The starting design is an antibody Fv that sits against its target, an Actinomycetes protein of peptidase inhibitor family I36, using all three heavy-chain CDR loops and all three light-chain ones. Every structure here is computed, and every statement about binding comes from a prediction of the interface, not a measurement.

Target sequence: MRFKKIAAAGAVVAATLAGTVATSGSAQAAGHNGVCEVDEMCMYWGGNLTGSFHDYFYSTSDFGSDVFLSAGSGKGERVKNNSASAYNRWSLLGHVYYNENFSGPRDDVPAYSWINLVKAWNDNASFNWG

Starting design: VH: QVQLVQSGAEVKKPGSSVKVSCKASGYTFTDYAISWVRQAPGQGLEWIGGIVTAYDLPNYNAKFQGRVTITVDKSTTTAYMELSSLRSEDTAVYFCAREPGNPKSKEKGVWGQGTTVTVSS VL: DIQMTQSPSSLSASVGDRVTITCKASQSIYKKLAWYQQKPGKAPKFLIYAASNLQSGVPDRFSGSGSGTDFTLTISSLQPEDFATYFCQQFLNTPYTFGQGTKLEIK

This is the structural model for those sequences.
């Protein structure tokens, strides 16, 4: 599914809007590569999109043993039950859940937006698109 | 050692502007947000605004909207808060603060030493 | 705006006493609450983050509890150095408002 390249207002603000679209290596939304690319959900260790993150292209029924990948505080720590904010770079609503398998209390992450987690704050176990 | 060092005291006339700096050291600047808080003499604490340093994303208390600008310079690891159209009620000590990033983190939240701004009537 | 109301506004207690300060939010803030200590002429100091997480270097006589709208800071055995003003702050929604403060005086 091709996402229209519109710099989402709160989503890809200064860093991505500075024309960082590369023709090689970035466009394919690979997931799990430590780069918060368009069409991905990025789970951050810290609040306000700070620290290390793990990028996800597909819905994930269990964060499991996934660890934060990018440079920054929290790198190598588990994503599960240890995330404080999320950045949705996709055109679909995202949901971050307290329990595995898309169940329990959830935080909704609007398209092209980011949030500080509330219900799943430091208790996140899964996320889906929807 | 994590430190936030602020610029020195300022005396300003009503209608002018003040720009306070907050130099951060001892940590990766883009790993933490910076907040600005003020305290009028004998009063409590009032949140002015903050900034997501990694993406240069400020947000403001609506009370100050239109008069405050919060910026960062990543190359000098410095945050700035500029308040314009100063009034006598803007007389306060202005603090910058680094918020804790994650509830499980052992890293401390840190405050700057404060900058006294006096607006003479 | 979320209003934060502290009780009491001031109190006096003796060294060794157990002291309790409360903070009430005008709506649920989940656990998005911090506690600060401020001594005269100084910047505030982080005590507790996320309602109950004691910050590094803070003595373990300090503790925080609560969720939703009602929060408590407890000092289990008051020491002379605990003379200060204590503030709570919510960080759920902007503006991140503070309580009005509680001035603790030691007899």
């Amino acid at each position: 599914m091709r996402f229209k390249k519109i710099a989402a207002a709160g989503a890809v603000v200064a860093a991505t809007l500075a024309g960082t679209v590369a023709t090689s290596g970035s466009a394919q939304a690979a997931g799990h590569n430590g780069v918060c690319e368009v069409d991905e959900m990025c789970m951050y260790w810290g609040g306000n999109l700070t620290g290390s993150f793990h990028d996800y292209f597909y819905s994930t029924s269990d964060f499991g043993s996934d660890v934060f990948l990018s440079a920054g505080s929290g790198k190598g720590e588990r994503v599960k039950n240890n995330s404080a904010s999320a950045y949705n770079r996709w055109s679909l609503l995202g949901h971050v859940y307290y329990n595995e398998n898309f169940s329990g209390p959830r935080d909704d992450v609007p398209a092209y937006s980011w949030i500080n987690l509330v219900k799943a704050w430091n208790d996140n176990a899964s996320f889906n698109w929807g | 050692q994590v430190q936030l060092v602020q610029s020195g005291a300022e005396v300003k006339k009503p209608g002018s502007s003040v720009k306070v700096s907050c130099k951060a050291s001892g940590y990766t600047f883009t790993d933490y947000a910076i907040s600005w808080v003020r305290q009028a003499p004998g009063q409590g604490l009032e949140w002015i605004g903050g900034i997501v340093t990694a993406y240069d994303l400020p947000n403001y208390n609506a009370k100050f909207q239109g008069r405050v600008t919060i910026t960062v310079d990543k190359s000098t690891t410095t945050a700035y808060m500029e308040l314009s159209s100063l009034r006598s009620e803007d007389t306060a000590v202005y603090f910058c603060a680094r918020e804790p990033g994650n509830p499980k983190s052992k890293e401390k939240g840190v405050w700057g030493q404060g900058t006294t701004v006096t607006v003479s009537s | 705006d979320i209003q934060m109301t502290q009780s009491p506004s001031s109190l006096s207690a003796s060294v060794g006493d157990r002291v309790t300060i409360t903070c009430k939010a005008s709506q649920s803030i989940y656990k998005k609450l911090a506690w600060y200590q401020q001594k005269p002429g100084k910047a505030p100091k982080f005590l507790i983050y996320a309602a109950s997480n004691l910050q590094s270097g803070v003595p373990d006589r300090f503790s925080g509890s609560g969720s939703g709208t009602d929060f408590t800071l407890t000092i289990s055995s008051l020491q002379p150095e605990d003379f200060a003003t204590y503030f709570c702050q919510q960080f759920l929604n902007t503006p991140y408002t503070f309580g009005q403060g509680t001035k603790l005086e030691i007899k």

Binder residues carry H: or L: for the heavy or light chain, and target residues have no prefix. Numbering runs sequentially along each chain, not by an antibody scheme.

The site is mostly loops. In CDR-H3, H:Gly101 to H:Lys104 meet Trp45, Gly47, Asn81, Asn82, Trp121 and Asn122. In CDR-H1, H:Asp31 reaches Thr50, Gly72 and Ser73, while CDR-H2 lies against Tyr44, Asn48, Leu49 and Trp114. The light chain gathers around Val118, Lys119 and Trp121. Each candidate is built from and compared with the reference, meaning the best design so far.

The first candidate carries H:N102R, which is predicted to make it bind the target far worse. In the reference, H:Asn102 rests on Trp45 and hydrogen-bonds to the backbones of Trp45 and Asn82 and the side chains of Asn82 and Asn122. With arginine, the binder cannot be placed reliably. A long, charged side chain probably cannot reproduce a network built around a compact amide.

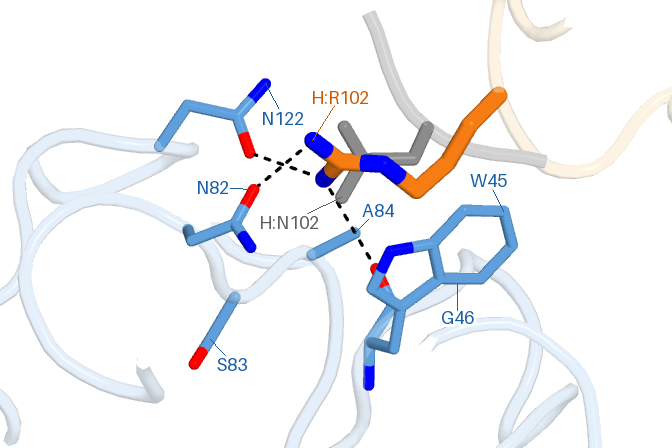
H:N102R, with the old side chain in gray, the new one in orange, and target residues including Trp45, Asn82 and Asn122 in blue. Each close-up shows one of several predicted models, with close polar atoms joined by dashes; the discussion ignores those that don't recur across predictions.

Following H:A54V and H:Y55H together, the complex shows essentially unchanged predicted binding. H:Ala54 only grazes Leu49, and valine similarly grazes Asn48 and Thr50. H:Tyr55 hydrogen-bonds to Tyr44 and leans on Leu49, whereas histidine just brushes Asn48 and Leu49. H:Asp31 also loses its packing against Gly72. These contacts may contribute little, though the swaps could offset each other. Neither is kept.

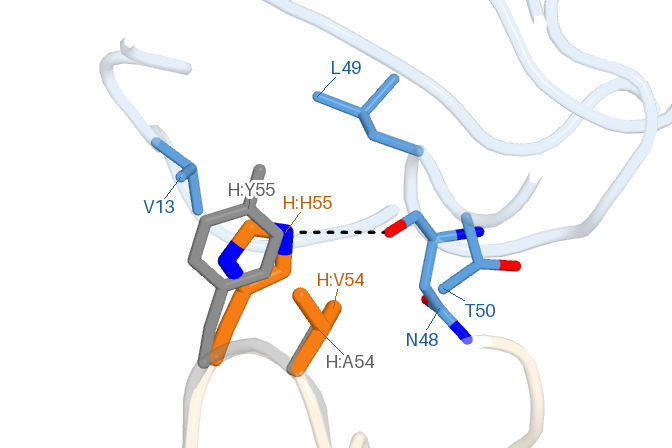
H:A54V and H:Y55H near target Asn48, Leu49 and Thr50, with the old binder laid onto the new pose.

The paired swaps H:D31Y and H:E107R severely compromise predicted affinity. H:Asp31 bonds through its backbone to Thr50, lies against Gly72 and Ser73, and hydrogen-bonds to both the backbone and side chain of Ser73. H:Glu107 has no stable target contact. The candidate yields no trustworthy pose. Putting a bulky ring in place of the aspartate is the likelier cause, but the charge reversal in CDR-H3 cannot be excluded.

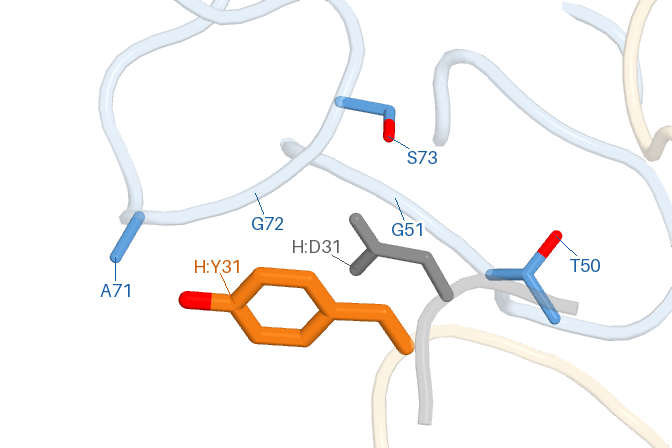
H:D31Y beside target Thr50, Gly72 and Ser73.

Introducing H:G101H sharply lowers the binder's computed affinity. H:Gly101 forms a backbone-to-backbone hydrogen bond with Gly47, and with histidine no dependable pose emerges. Glycine allows close approach and backbone angles that other residues find costly, so an added ring may crowd the target or distort the loop.

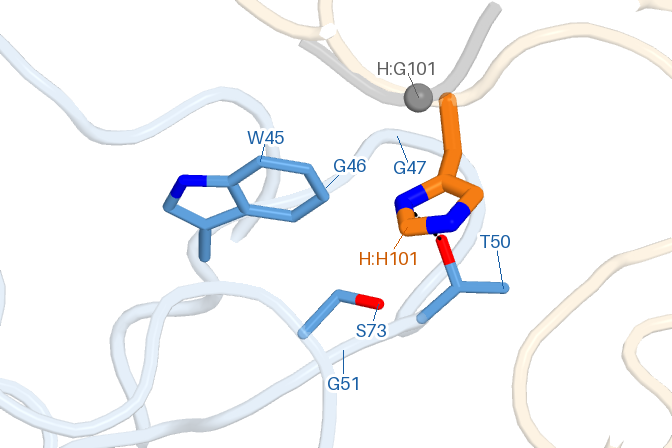
H:G101H near target Trp45, Gly46 and Gly47.

With H:Y55I, the binder is expected to bind the target about as well as before. Isoleucine makes no lasting contact, giving up tyrosine's bond to Tyr44 and its packing against Leu49. Contacts from H:Ala33 to Asn48 and from H:Val52 to Trp114 also disappear. The contacts do not explain why this costs so little, though it again suggests that tyrosine is dispensable here. The starting design remains the reference.

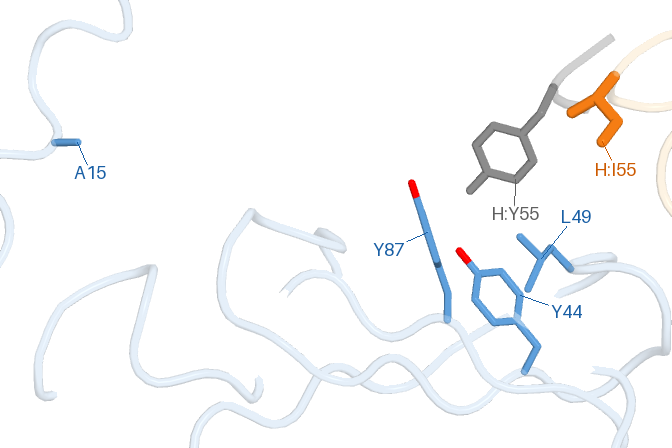
H:Y55I with target Tyr44, Leu49 and Tyr87.

Following H:N102T, the modelled complex shows greatly impaired binding. Asparagine's network with Trp45, Asn82 and Asn122 gives way to an uncertain pose. Threonine is also small and polar, but it is shorter, branches near the backbone and offers a hydroxyl in place of an amide. Polarity alone appears insufficient without the matching reach and geometry.

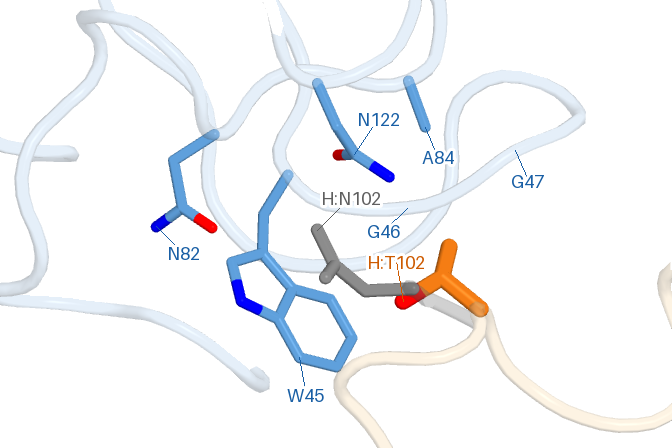
H:N102T among target Trp45, Asn82 and Asn122.

The L:Y30M swap compromises predicted affinity for the target. L:Tyr30, in CDR-L1, lies against Val118 and Lys119, while the methionine candidate has no well-defined placement. A flat, rigid ring plausibly covers valine and the hydrocarbon stem of lysine better than a flexible chain does.

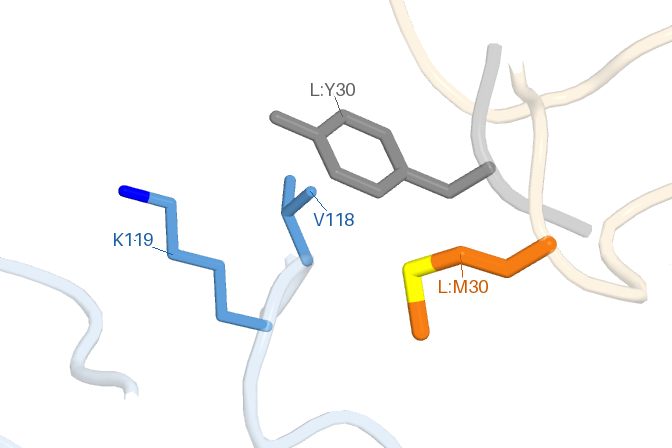
L:Y30M beside target Val118 and Lys119.

Introducing H:N102W drastically lowers expected affinity. Again the pose is unreliable, so nothing can be said to replace the bonds to Trp45, Asn82 and Asn122. Arginine, threonine and tryptophan differ widely yet all fare badly, which points to a specific need for asparagine's size and its paired hydrogen-bond donor and acceptor.

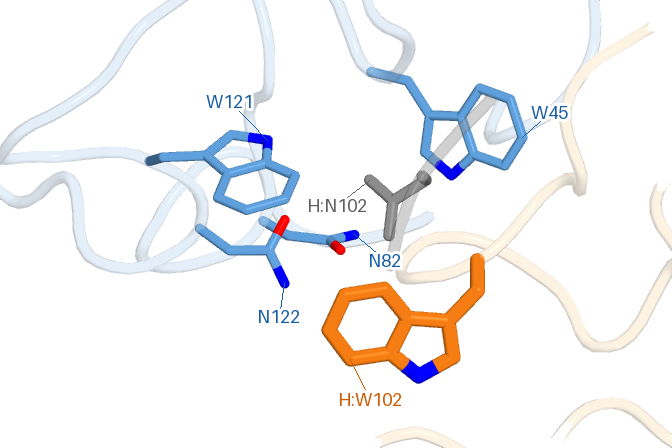
H:N102W laid onto the earlier design's pose, near target Trp45, Asn82, Trp121 and Asn122.

The swap H:Y55W is predicted to make the binder bind the target better. Like tyrosine, tryptophan hydrogen-bonds to Tyr44 and rests on Leu49, but it also packs against Cys36, Tyr87 and Arg89. Its broad indole seems to cover a patch that tyrosine, histidine and isoleucine leave largely unused. That apparently outweighs losing the H:Asp31 contact with Gly72 and the H:Asn102 bond to Asn122. This candidate becomes the reference.

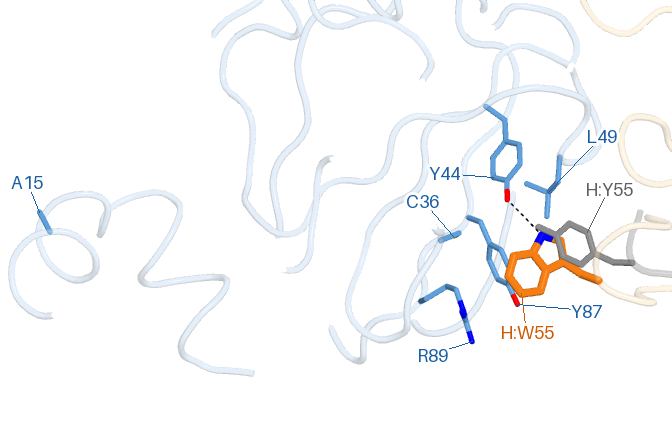
H:Y55W with target Cys36, Tyr44, Leu49, Tyr87 and Arg89.

Following H:E99D, the complex shows improved predicted binding. In the current reference, H:Glu99 of CDR-H3 hydrogen-bonds to Asn48. Aspartate keeps the charge but is one carbon shorter and hardly reaches that residue, while H:Asp31 regains its packing against Gly72. The direct contacts do not explain the gain, although a shorter side chain may let neighboring loops settle more comfortably. The swap is carried forward.

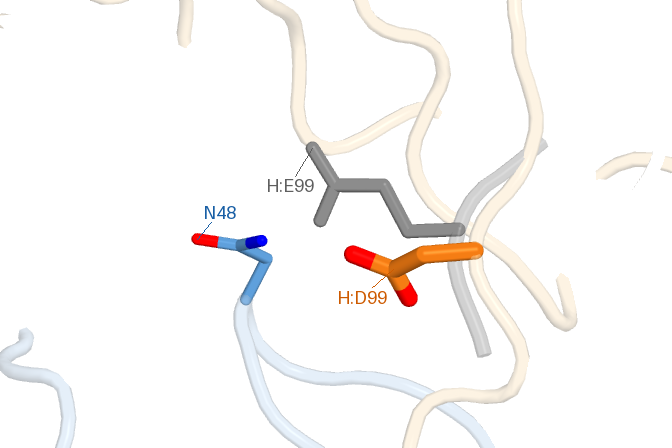
H:E99D next to target Asn48.

Together, L:L33V and L:L92A boost computed affinity for the target. Position L:33, in CDR-L1, makes no persistent target contact as either leucine or valine. In CDR-L3, L:Leu92 presses against Val118, which alanine only skims. Elsewhere, H:Asn102 recovers its bond to Asn122, and L:Tyr30 gains packing against Lys119 that the current reference lacks. Trimming these side chains may help the binder seat itself, but neither swap can be credited alone. Both join the reference.

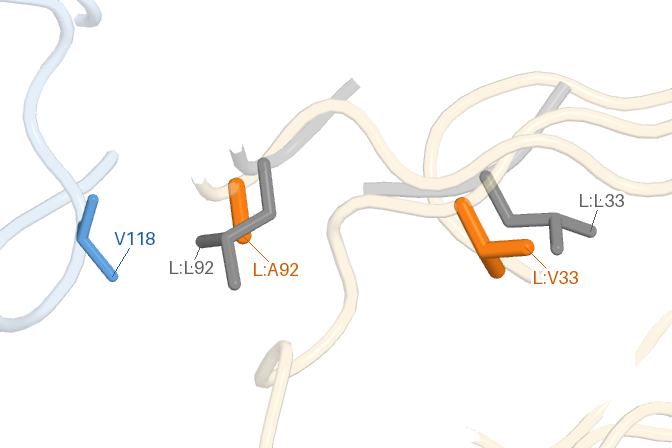
L:L33V and L:L92A, shown with target Val118.

Introducing H:V52S into CDR-H2 raises predicted affinity. Valine packs against Asn48, Leu49 and Trp114. Serine keeps only Asn48, but adds a hydrogen bond to its backbone. CDR-H1 contacts change too: H:Thr30 gains a backbone-to-backbone bond with Gly51, H:Asp31 gains a backbone bond to Thr50 and packing against Gly51, and H:Tyr32 loses its packing against Thr50. A small hydroxyl-bearing residue probably suits this loop's exposed backbone better than a hydrophobic branch does. The swap is kept.

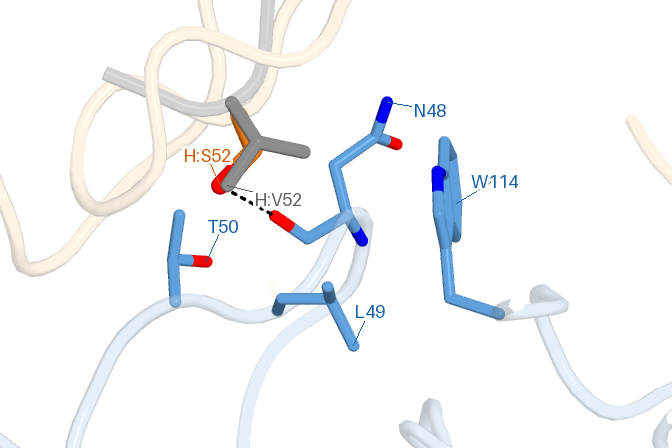
H:V52S near target Asn48, Leu49, Thr50 and Trp114.

With L:Y30Q, the binder is expected to bind the target far worse. Glutamine trades tyrosine's packing against Val118 and Lys119 for hydrogen bonds to their backbones, and the bond between H:Thr30 and Gly51 is lost. New hydrogen bonds need not be a net gain, because the groups involved must first shed water. Taken with the methionine result, this suggests that the aromatic surface matters. The reference keeps tyrosine.

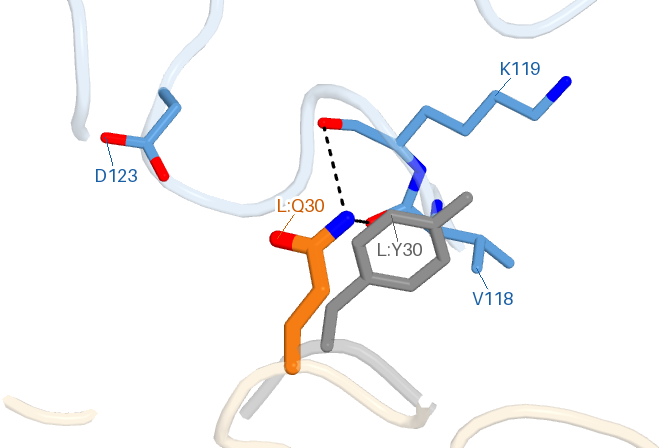
L:Y30Q beside target Val118, Lys119 and Asp123.

Following H:Y32L in CDR-H1, modelled binding is about unchanged. Tyrosine rests on Trp45 and hydrogen-bonds to Ser73. Leucine retains only the Trp45 contact, and H:Asp31 stops packing against Gly51. Hydrophobic cover for Trp45 may be most of what this position supplies. The swap is not carried forward.

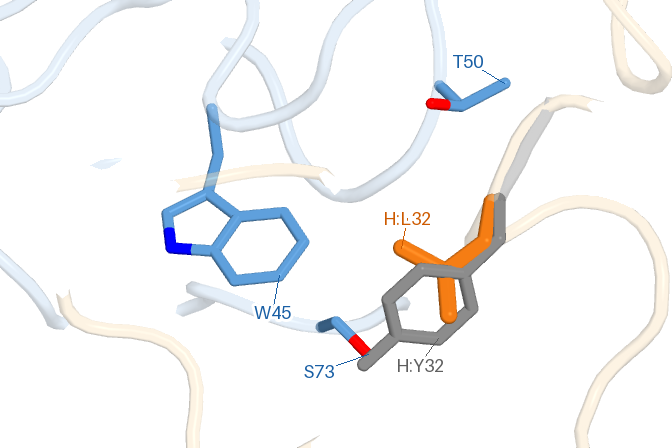
H:Y32L with target Trp45, Thr50 and Ser73.

The best design overall combines H:V52S, H:Y55W, H:E99D, L:L33V and L:L92A. It is predicted to bind far better than the starting design, and its interface is modelled with confidence.

Final design: VH: QVQLVQSGAEVKKPGSSVKVSCKASGYTFTDYAISWVRQAPGQGLEWIGGISTAWDLPNYNAKFQGRVTITVDKSTTTAYMELSSLRSEDTAVYFCARDPGNPKSKEKGVWGQGTTVTVSS VL: DIQMTQSPSSLSASVGDRVTITCKASQSIYKKVAWYQQKPGKAPKFLIYAASNLQSGVPDRFSGSGSGTDFTLTISSLQPEDFATYFCQQFANTPYTFGQGTKLEIK

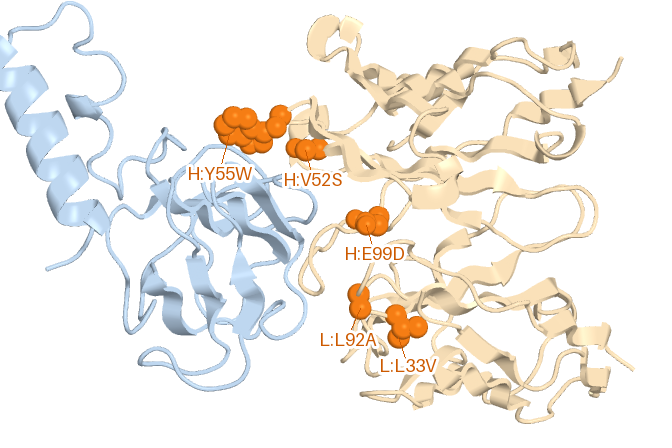
The whole final complex, with the target in pale blue, the binder in pale orange and side chains that differ from the start as orange spheres.

For this target, the predictions favor a CDR-H3 with glycine at H:101 against Gly47 and asparagine at H:102 bonding to Trp45, Asn82 and Asn122. They also favor aromatic surfaces: tryptophan at H:55 across Cys36, Leu49, Tyr87 and Arg89, and tyrosine at L:30 over Val118 and Lys119. Near Asn48, smaller polar residues do better, with serine at H:52 and aspartate at H:99. Valine at L:33 and alanine at L:92 are supported only as a pair, and H:32 accepts either tyrosine or leucine against Trp45. H:Pro103, L:Lys32, L:Ala50 and L:Phe91 surround Trp121, though no swap tests them.

The predictions argue against adding bulk at H:101, replacing the amide at H:102, or exchanging the ring at L:30 for a flexible chain, even one that makes hydrogen bonds. Keeping aspartate at H:31 against Ser73 also looks prudent, although that evidence comes from a paired swap.